# Fitting a nanobody to a helical surface of DNA topoisomerase

The surface this nanobody covers is mostly helical, with a hydrophobic patch bordered by acidic side chains and a pair of arginines. It belongs to an ATP-hydrolyzing DNA topoisomerase from Actinomycetota, and the sequence may represent just one domain.

Target: MTDDVRRAKDRLLHNLRLQEHVFAGVAAALPRWLEVCGAVAESEDRADAVARVGALLDLDAEQATAVLDLQVRRFSRGERADIDEQLAELRQQIDAVDLGV

Starting nanobody: QVQLQESGGGLVQAGDSLRLSCAASGRTYIIGAVGWFRQAPGKEREFVAGIRWVGTKTHYADFVKGRFTISRDNVKNTVYLQMNSLKPEDTAVYYCAAGMFFSTIPRPEGNDYWGQGTQVTVSS

In silico complex, binder last:
């Protein structure tokens, strides 16, 4: 029981940190979407676009892939605020689980 | 990249309860929100309820009127729809859907991934 609870907590933290990592990449891209579009327009194919966006924003391939999957409407100021709010809530939840609260 | 699988549908009597489940697998870390939609024969798919993947925000269609409750188990990557006081008008195929990175998915076109659907039939 104690080991099962610890394993469940560890899986939750892992998933939350992974989600935070990817959402942070998206949050970094949203205010710079014109630069992102420019990098994509210069690319040869999807793999090149992932590499260029990653280099532009200092993101890994998973984060850059998530940026490429965004719909253009997601770059509006309201959508950016939603991502920022979700990221803040993710970080609060990670802290609460990590500290045992 | 994200797979959604509904379960828990069936045939019940008016006044009964059912709990639907939506199990998510694959790249679940890109999910912003999950919602339930339903489609009765000859009708358009309509929003039922939605929940943010992280945090506590929920949204309900007006016709729910407190009869349904959406909830989530982050360890199991599963979203639930508890449906109480079921009426014949609730008869439909119920779909779960997930939107990438964003908390609210009330319109069908605002969702990126869909399940196969589960039939709920409420007889009088």
């Amino acid at each position: 029981m104690t080991d099962d609870v610890r394993r469940a907590k560890d899986r939750l933290l892992h998933n939350l940190r992974l989600q935070e990592h990817v959402f942070a990449g998206v949050a970094a891209a949203l205010p710079r979407w014109l630069e992102v579009c420019g990098a994509v327009a210069e690319s040869e194919d999807r793999a090149d676009a992932v590499a260029r966006v990653g280099a532009l924003l200092d993101l890994d391939a998973e984060q850059a892939t998530a940026v490429l999957d965004l719909q253009v409407r997601r770059f509006s100021r309201g959508e950016r605020a939603d991502i920022d709010e979700q990221l803040a809530e993710l970080r609060q939840q990670i802290d609460a689980v990590d500290l045992g609260v | 990249q994200v797979q959604l699988q509904e379960s828990g549908g069936g045939l019940v009597q008016a006044g009964d309860s059912l709990r639907l489940s939506c199990a998510a697998s694959g790249r679940t870390y890109i999910i912003g929100a999950v919602g339930w939609f339903r489609q009765a024969p000859g009708k358009e798919r309509e929003f039922v309820a939605g929940i943010r993947w992280v945090g506590t925000k929920t949204h309900y269609a007006d016709f729910v009127k407190g009869r349904f409750t959406i909830s989530r188990d982050n360890v199991k990557n599963t979203v639930y729809l508890q449906m109480n006081s079921l009426k014949p008008e609730d008869t439909a195929v119920y779909y779960c859907a997930a939107g990438m990175f964003f908390s609210t998915i009330p319109r069908p076109e605002g969702n990126d991934y869909w399940g196969q659907g589960t039939q709920v039939t409420v007889s009088s």

All structures and binding effects here are computed, not measured, and may be mistaken. Numbering runs sequentially along each chain and follows no antibody scheme.

In the starting model, the binder's CDR1 loop sets Arg27 and Tyr29 against target Glu62. In CDR2, Arg52 and Lys57 face an acidic stretch of helix. In CDR3, Phe101 covers the hydrophobic patch of target Val22, Phe23, Val26, Ala66 and Leu70. Every change is made to the binder, and each mutant is built from and compared with the working design, the best so far.

## Mutant 1

What follows from changing Tyr29 to Asn and Trp53 to His?

Predicted affinity is lower, so both are dropped. Tyr29 lies against target Leu18, Gln19 and Val22 and hydrogen-bonds to Glu62, while binder Trp53 only grazes target Gln19. The mutant has no reliable pose, but a small amide probably cannot cover what the tyrosine ring does.

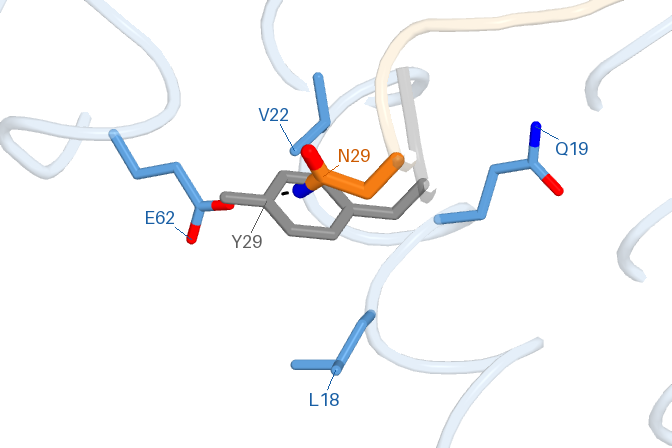
Tyr29 to Asn, with the old side chain gray, the new one orange, and target Leu18, Gln19, Val22 and Glu62 blue. In every panel, a dashed line is a polar contact in that particular model; the text follows the consensus of the predictions, so the two can differ.

## Mutant 2

How about Tyr29 to Phe with Phe102 to Asn?

Predicted affinity is about the same, and neither is kept. Phe29 retains the ring's packing without the hydrogen bond to target Glu62, suggesting that the hydroxyl is dispensable. Asn102 still meets target Arg74 but leaves Glu79 and Asp82. A new backbone hydrogen bond between binder Glu109 and target Arg73 may offset these losses.

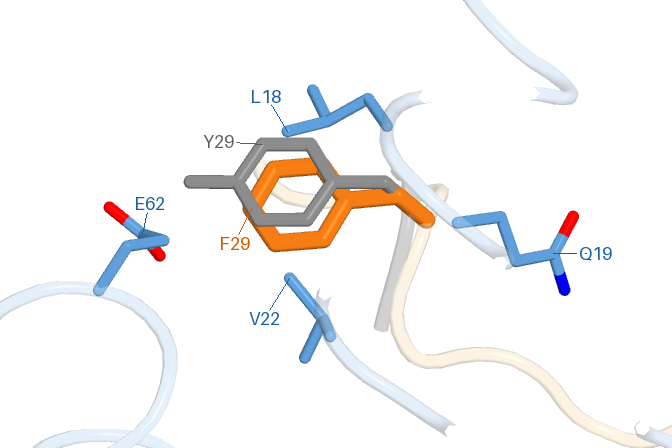
Tyr29 to Phe beside target Leu18, Gln19, Val22 and Glu62.

## Mutant 3

What do Phe102 to Trp and Asp112 to Ser do?

By the model, binding is about as likely, and the working design stays. Trp102 reaches target Val26, Ala66, Asp69 and Leu70, while Ser112 gives up a faint contact with target Gln71. Binder Met100 comes off target Asp69, and Phe101 loses its backbone bond to target Gln86, so gains and losses may cancel.

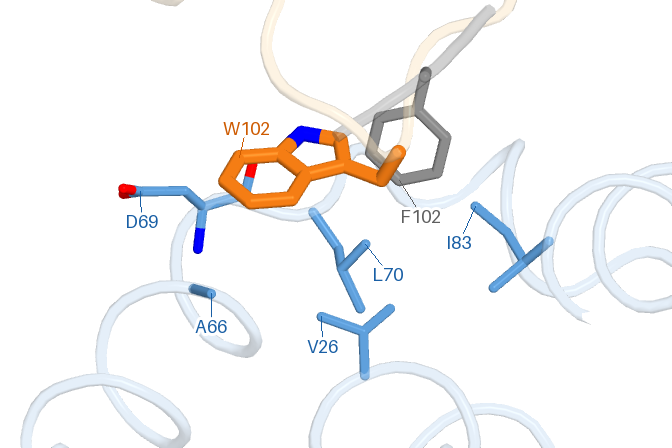
Phe102 to Trp near target Val26, Ala66, Asp69 and Leu70, with the old binder overlaid on the new pose.

## Mutant 4

What happens with Ile31 to Lys and Arg52 to Tyr?

The pair is computed to be unfavorable and is discarded. Arg52 forms salt bridges with target Asp82, Glu85 and Glu89, and the Ile31 backbone bonds to target Gln19. A bulky ring may fit that acidic stretch poorly, but the mutant's placement is uncertain and the lysine could equally be responsible.

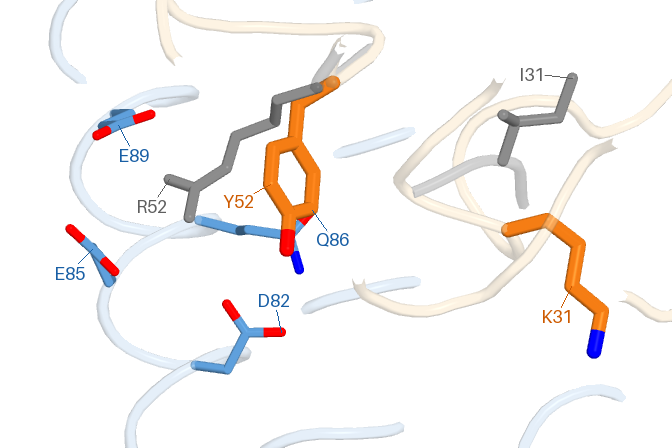
Arg52 to Tyr and Ile31 to Lys, overlaid on the earlier pose, with target Asp82, Glu85 and Glu89.

## Mutant 5

How does the binder respond to Arg27 to Gln, Val54 to His and Phe101 to Arg?

It is far less likely to bind, by the model, and none is retained. No dependable pose emerges. The changes remove the charge paired with target Glu62, alter the side chain resting on target Leu90 and Gln93, and replace the ring on the hydrophobic patch. Burying arginine there would plausibly be costly.

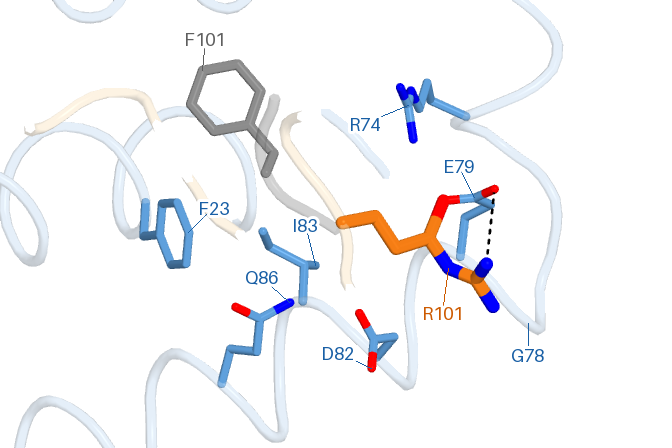
Phe101 to Arg among target Phe23, Arg74, Glu79, Asp82 and Ile83.

## Mutant 6

What comes of Ile31 to Gly, Phe101 to Tyr and Asp112 to Met?

They are expected to reduce affinity and are set aside. Asp112 has little contact to lose, and the new contacts are unresolved. Glycine may loosen the backbone that bonds to target Gln19, while tyrosine brings a hydroxyl that may find no partner on the hydrophobic patch.

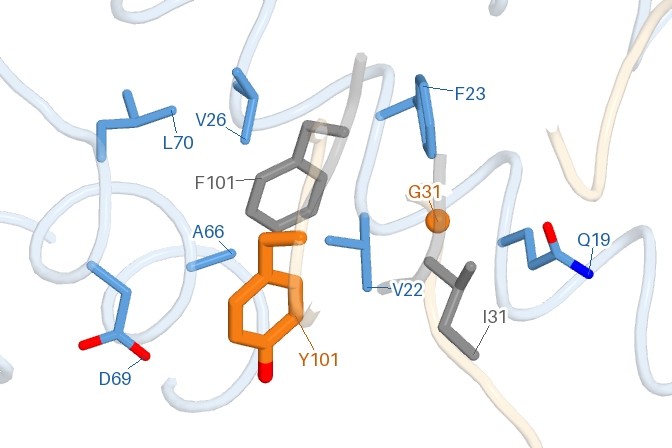
Phe101 to Tyr and Ile31 to Gly with target Gln19, Val22, Phe23, Val26 and Leu70.

## Mutant 7

What about Arg27 to Ala, Ile31 to His and Val54 to Ser?

Predicted affinity is lower, leaving the working design as it is. The model cannot place this mutant with confidence. Alanine cannot form the salt bridge to target Glu62, and serine offers target Leu90 less nonpolar surface than valine, though neither effect can be separated from that of His31.

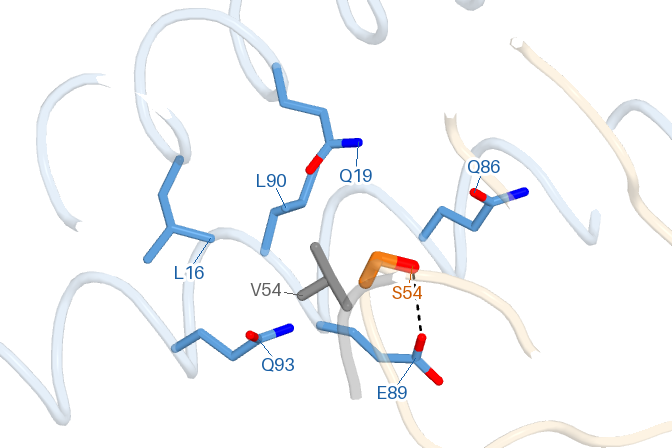
Val54 to Ser near target Glu89, Leu90 and Gln93.

## Mutant 8

What is the effect of Ile30 to Val, Arg52 to Gln and Lys57 to Arg?

The set is computed to be roughly neutral and is not adopted. Val30, like isoleucine, only brushes the target. The salt bridges from positions 52 and 57 disappear, as does the Ile31 bond to target Gln19, while binder Val75 gains contact with target Leu12. Those bridges may be worth little overall, since pairing charges means stripping water from them.

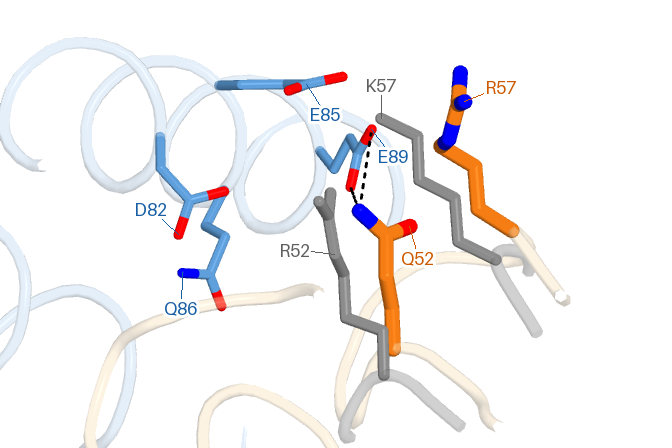
Arg52 to Gln and Lys57 to Arg with target Asp82, Glu85, Gln86 and Glu89.

## Mutant 9

Where do Trp53 to Pro and Val54 to Ile lead?

Expected affinity hardly moves, so neither goes forward. Ile54 holds on to target Leu90 and Gln93 and also reaches Gln19, while Pro53 stays at the margin. The large tryptophan ring appears to contribute little.

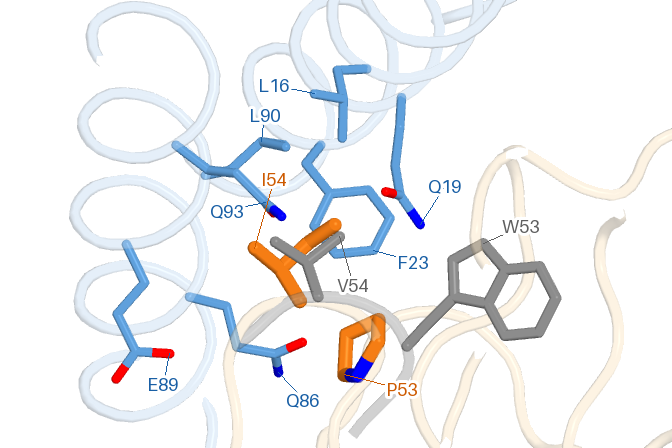
Val54 to Ile and Trp53 to Pro near target Gln19, Gln86, Leu90 and Gln93.

## Mutant 10

How do Arg27 to Leu and Phe101 to Ile fare?

By the model, the mutant is less likely to bind, and it is dropped. Its pose is uncertain. Isoleucine is hydrophobic, but its shorter, branched shape may cover the patch less well than a ring. Losing the charge opposite target Glu62 is another possible cause.

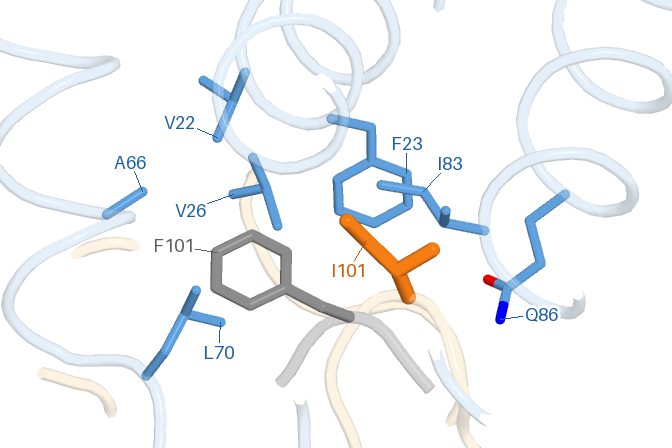
Phe101 to Ile among target Val22, Phe23, Val26, Ala66 and Leu70.

## Mutant 11

What results from Tyr29 to Ser, Gly32 to Arg and Ser103 to Asp?

The combination is computed to be unfavorable and is not kept. Without a trustworthy pose, each change is suspect. Ser29 lacks the packing ring, Arg32 adds bulk near target Phe23, and Asp103 puts a negative charge where serine hydrogen-bonds to the negative target Asp82.

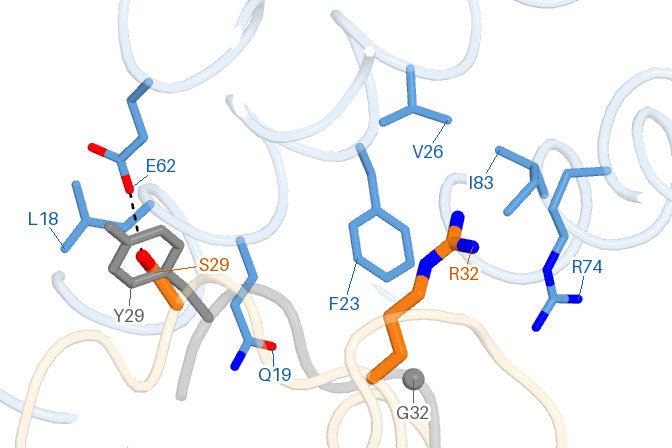
Tyr29 to Ser and Gly32 to Arg with target Leu18, Gln19, Phe23 and Glu62.

## Mutant 12

What if the changes are Gly32 to Ser, Val54 to Ile and Phe101 to Lys?

Predicted affinity is lower, and the working design stands. The new contacts cannot be assigned. Because mutant 9 tolerates Ile54, the likelier causes are lysine's charge on the hydrophobic patch or crowding at position 32.

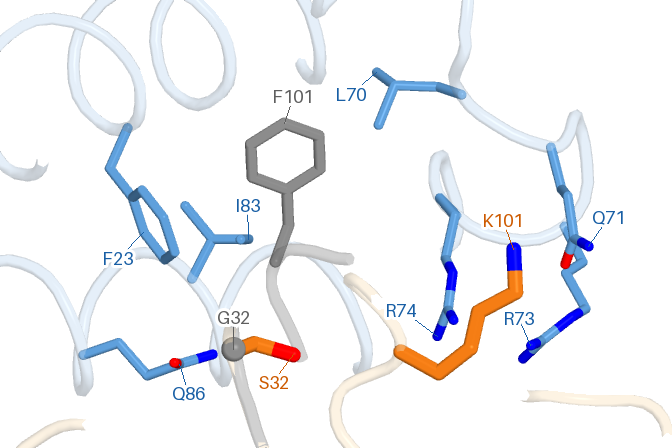
Phe101 to Lys and Gly32 to Ser, overlaid on the earlier pose, with target Phe23, Leu70, Arg74 and Ile83.

## Mutant 13

How do Arg27 to Tyr, Ile31 to Leu and Arg52 to Trp compare?

They are expected to reduce affinity and are left behind. Two salt-bridging arginines become large rings, and no clear pose results. As in mutant 4, an aromatic at 52 accompanies a change at 31, so their effects remain entangled.

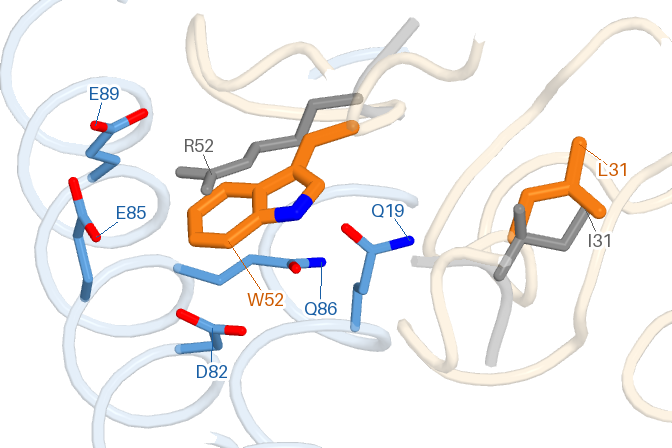
Arg52 to Trp and Ile31 to Leu with target Gln19, Asp82, Glu85 and Glu89.

## Mutant 14

What follows from Trp53 to Ser and Gly110 to Asn?

Predicted affinity is much higher, and this becomes the working design. Two marginal contacts turn into hydrogen bonds: Ser53 bonds to target Gln19, and Asn110 bonds to target Arg73 and, through its backbone, Arg74. Small polar side chains seem to suit these polar partners, although neither change is tested alone.

CDR3 also rearranges. Met100 leaves target Asp69 for Phe23, Val26 and Ile83, while binder Phe101 shifts from target Val22 and Phe23 toward Arg74, Glu79 and Asp82.

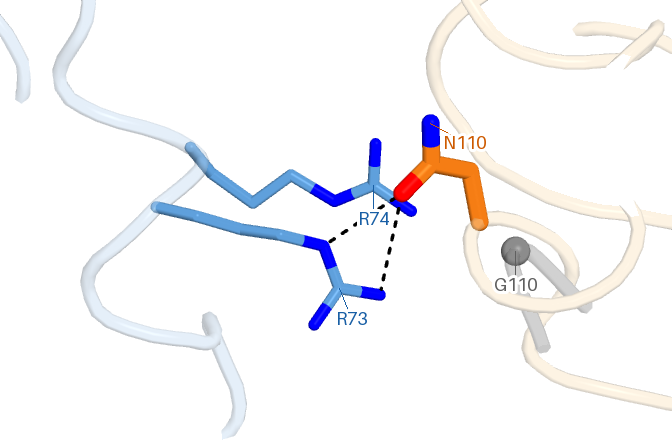
Gly110 to Asn beside target Arg73 and Arg74.

## Mutant 15

What do Tyr29 to Phe, Met100 to Ile and Phe101 to Trp do?

The model makes binding far less likely, so all are dropped. No convincing pose is found. Since mutant 2 tolerates Phe29, suspicion falls on CDR3. Branched isoleucine may not follow flexible methionine onto target Phe23, Val26 and Ile83, and tryptophan may be too large beside it.

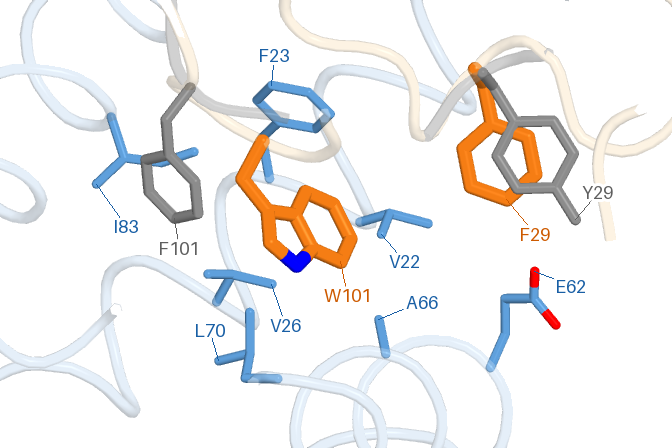
Phe101 to Trp and Tyr29 to Phe, overlaid on the earlier pose, with target Val22, Phe23, Glu62 and Leu70.

## Mutant 16

What happens with Arg52 to Trp, Thr104 to Ser and Asn110 to Gly?

The set is computed to be strongly unfavorable and is discarded. Trp52 rests against target Glu85 and Gln86 without salt bridges. Ser104 loses threonine's hydrogen bond to target Arg74 and contact with Glu79, and Gly110 holds the target arginines by backbone alone. Met100 also leaves the hydrophobic patch, though Phe101 gains target Val26. The accumulated losses probably explain the drop.

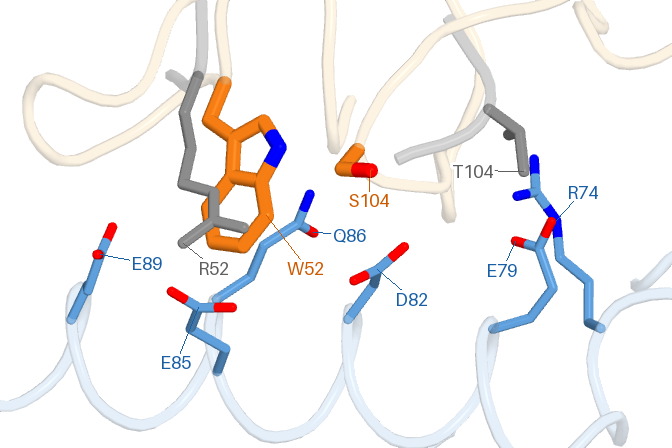
Arg52 to Trp and Thr104 to Ser with target Arg74, Glu79, Glu85 and Gln86.

## Mutant 17

How about Tyr29 to Lys with Asp112 to Arg?

Predicted affinity is much lower, and neither is kept. The pose is unreliable. Lysine could in principle pair with target Glu62, but it lacks the ring that covers target Leu18 and Val22. Arg112 may also be repelled by nearby target Arg74.

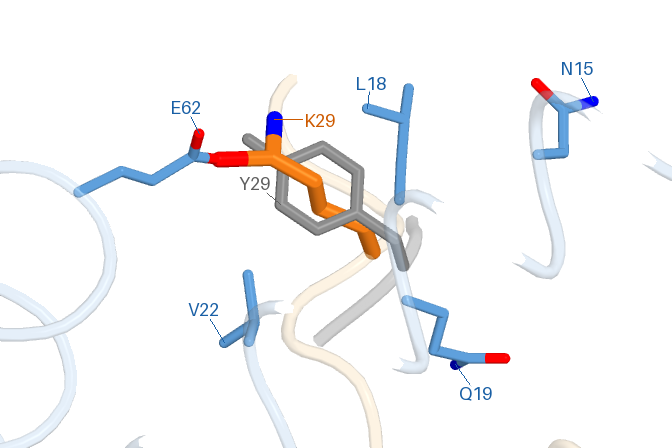
Tyr29 to Lys among target Asn15, Leu18, Gln19, Val22 and Glu62.

## Mutant 18

What comes of Arg52 to Asn, Phe102 to Thr and Pro106 to Thr?

They are expected to enhance affinity, and all three join the working design. Asn52 trades the salt bridges for a hydrogen bond to target Glu89. Thr102 leans on target Arg74 in place of a backbone bond to target Asp82, and position 106 still makes no lasting contact.

Elsewhere, binder Arg27 and Lys57 gain salt bridges to target Asp69 and Glu89, respectively, and Val54 gains packing against target Gln93. Met100 leaves the hydrophobic patch, so that contact appears optional. The benefit may come from the interface resettling as a whole.

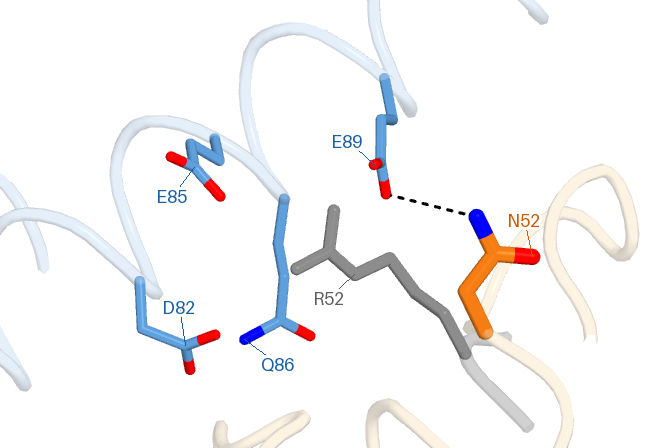
Arg52 to Asn beside target Asp82, Glu85, Gln86 and Glu89.

## Mutant 19

What is the effect of Thr56 to Asn and Lys57 to Arg?

Predicted affinity is essentially unchanged, and neither is adopted. Arg57 preserves the salt bridge to target Glu89, suggesting that either positive side chain serves. Asn56 loses a slight contact with target Gln93, and binder Thr102 gains a hydrogen bond to target Glu79.

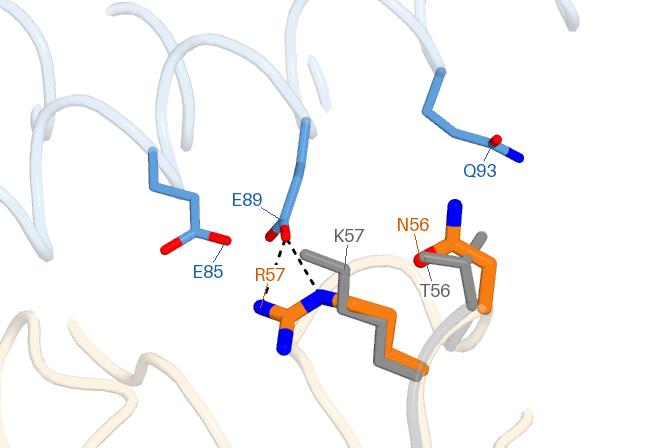
Lys57 to Arg and Thr56 to Asn near target Glu85, Glu89 and Gln93.

## What the predictions favor

The best design is mutant 18, which carries Arg52 to Asn, Trp53 to Ser, Phe102 to Thr, Pro106 to Thr and Gly110 to Asn. By the model it is far more likely to bind than the start, though confidence in its interface is only moderate.

Final nanobody: QVQLQESGGGLVQAGDSLRLSCAASGRTYIIGAVGWFRQAPGKEREFVAGINSVGTKTHYADFVKGRFTISRDNVKNTVYLQMNSLKPEDTAVYYCAAGMFTSTITRPENNDYWGQGTQVTVSS

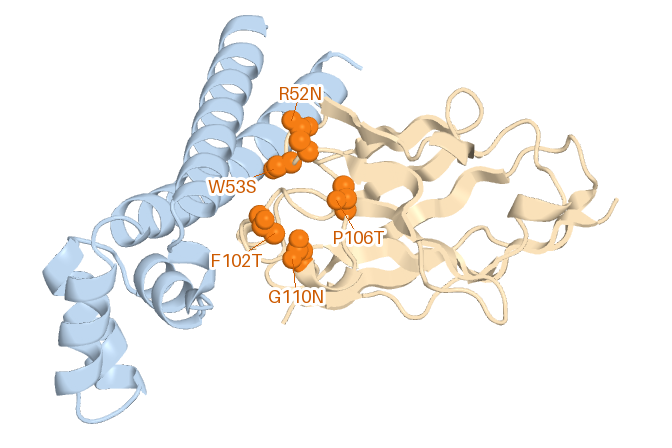
The final complex, with the target pale blue, the binder pale orange and side chains that differ from the start as orange spheres.

Every mutant combines changes, so preferences at single positions are inferences. The predictions favor two aromatic anchors on the binder: phenylalanine at 101 on the hydrophobic patch, and a ring at 29 against target Leu18 and Val22. Valine or isoleucine at 54 suits target Leu90.

Around these, they favor complementary charges and hydrogen bonds: Arg27 facing target Glu62 and Asp69, a positive residue at 57 facing target Glu89, Ser103 on target Asp82, and Asp112 beside target Arg73 and Arg74. Compact polar residues do well at 52, 53, 102 and 110, although the hydrogen bonds first made by Ser53 and Asn110 are not evident in the final model.

The changes to avoid are those seen only in mutants with lower predicted affinity, chiefly replacing Phe101, Arg27 or Ile31, removing the ring at 29, enlarging Gly32, and putting a bulky aromatic at 52.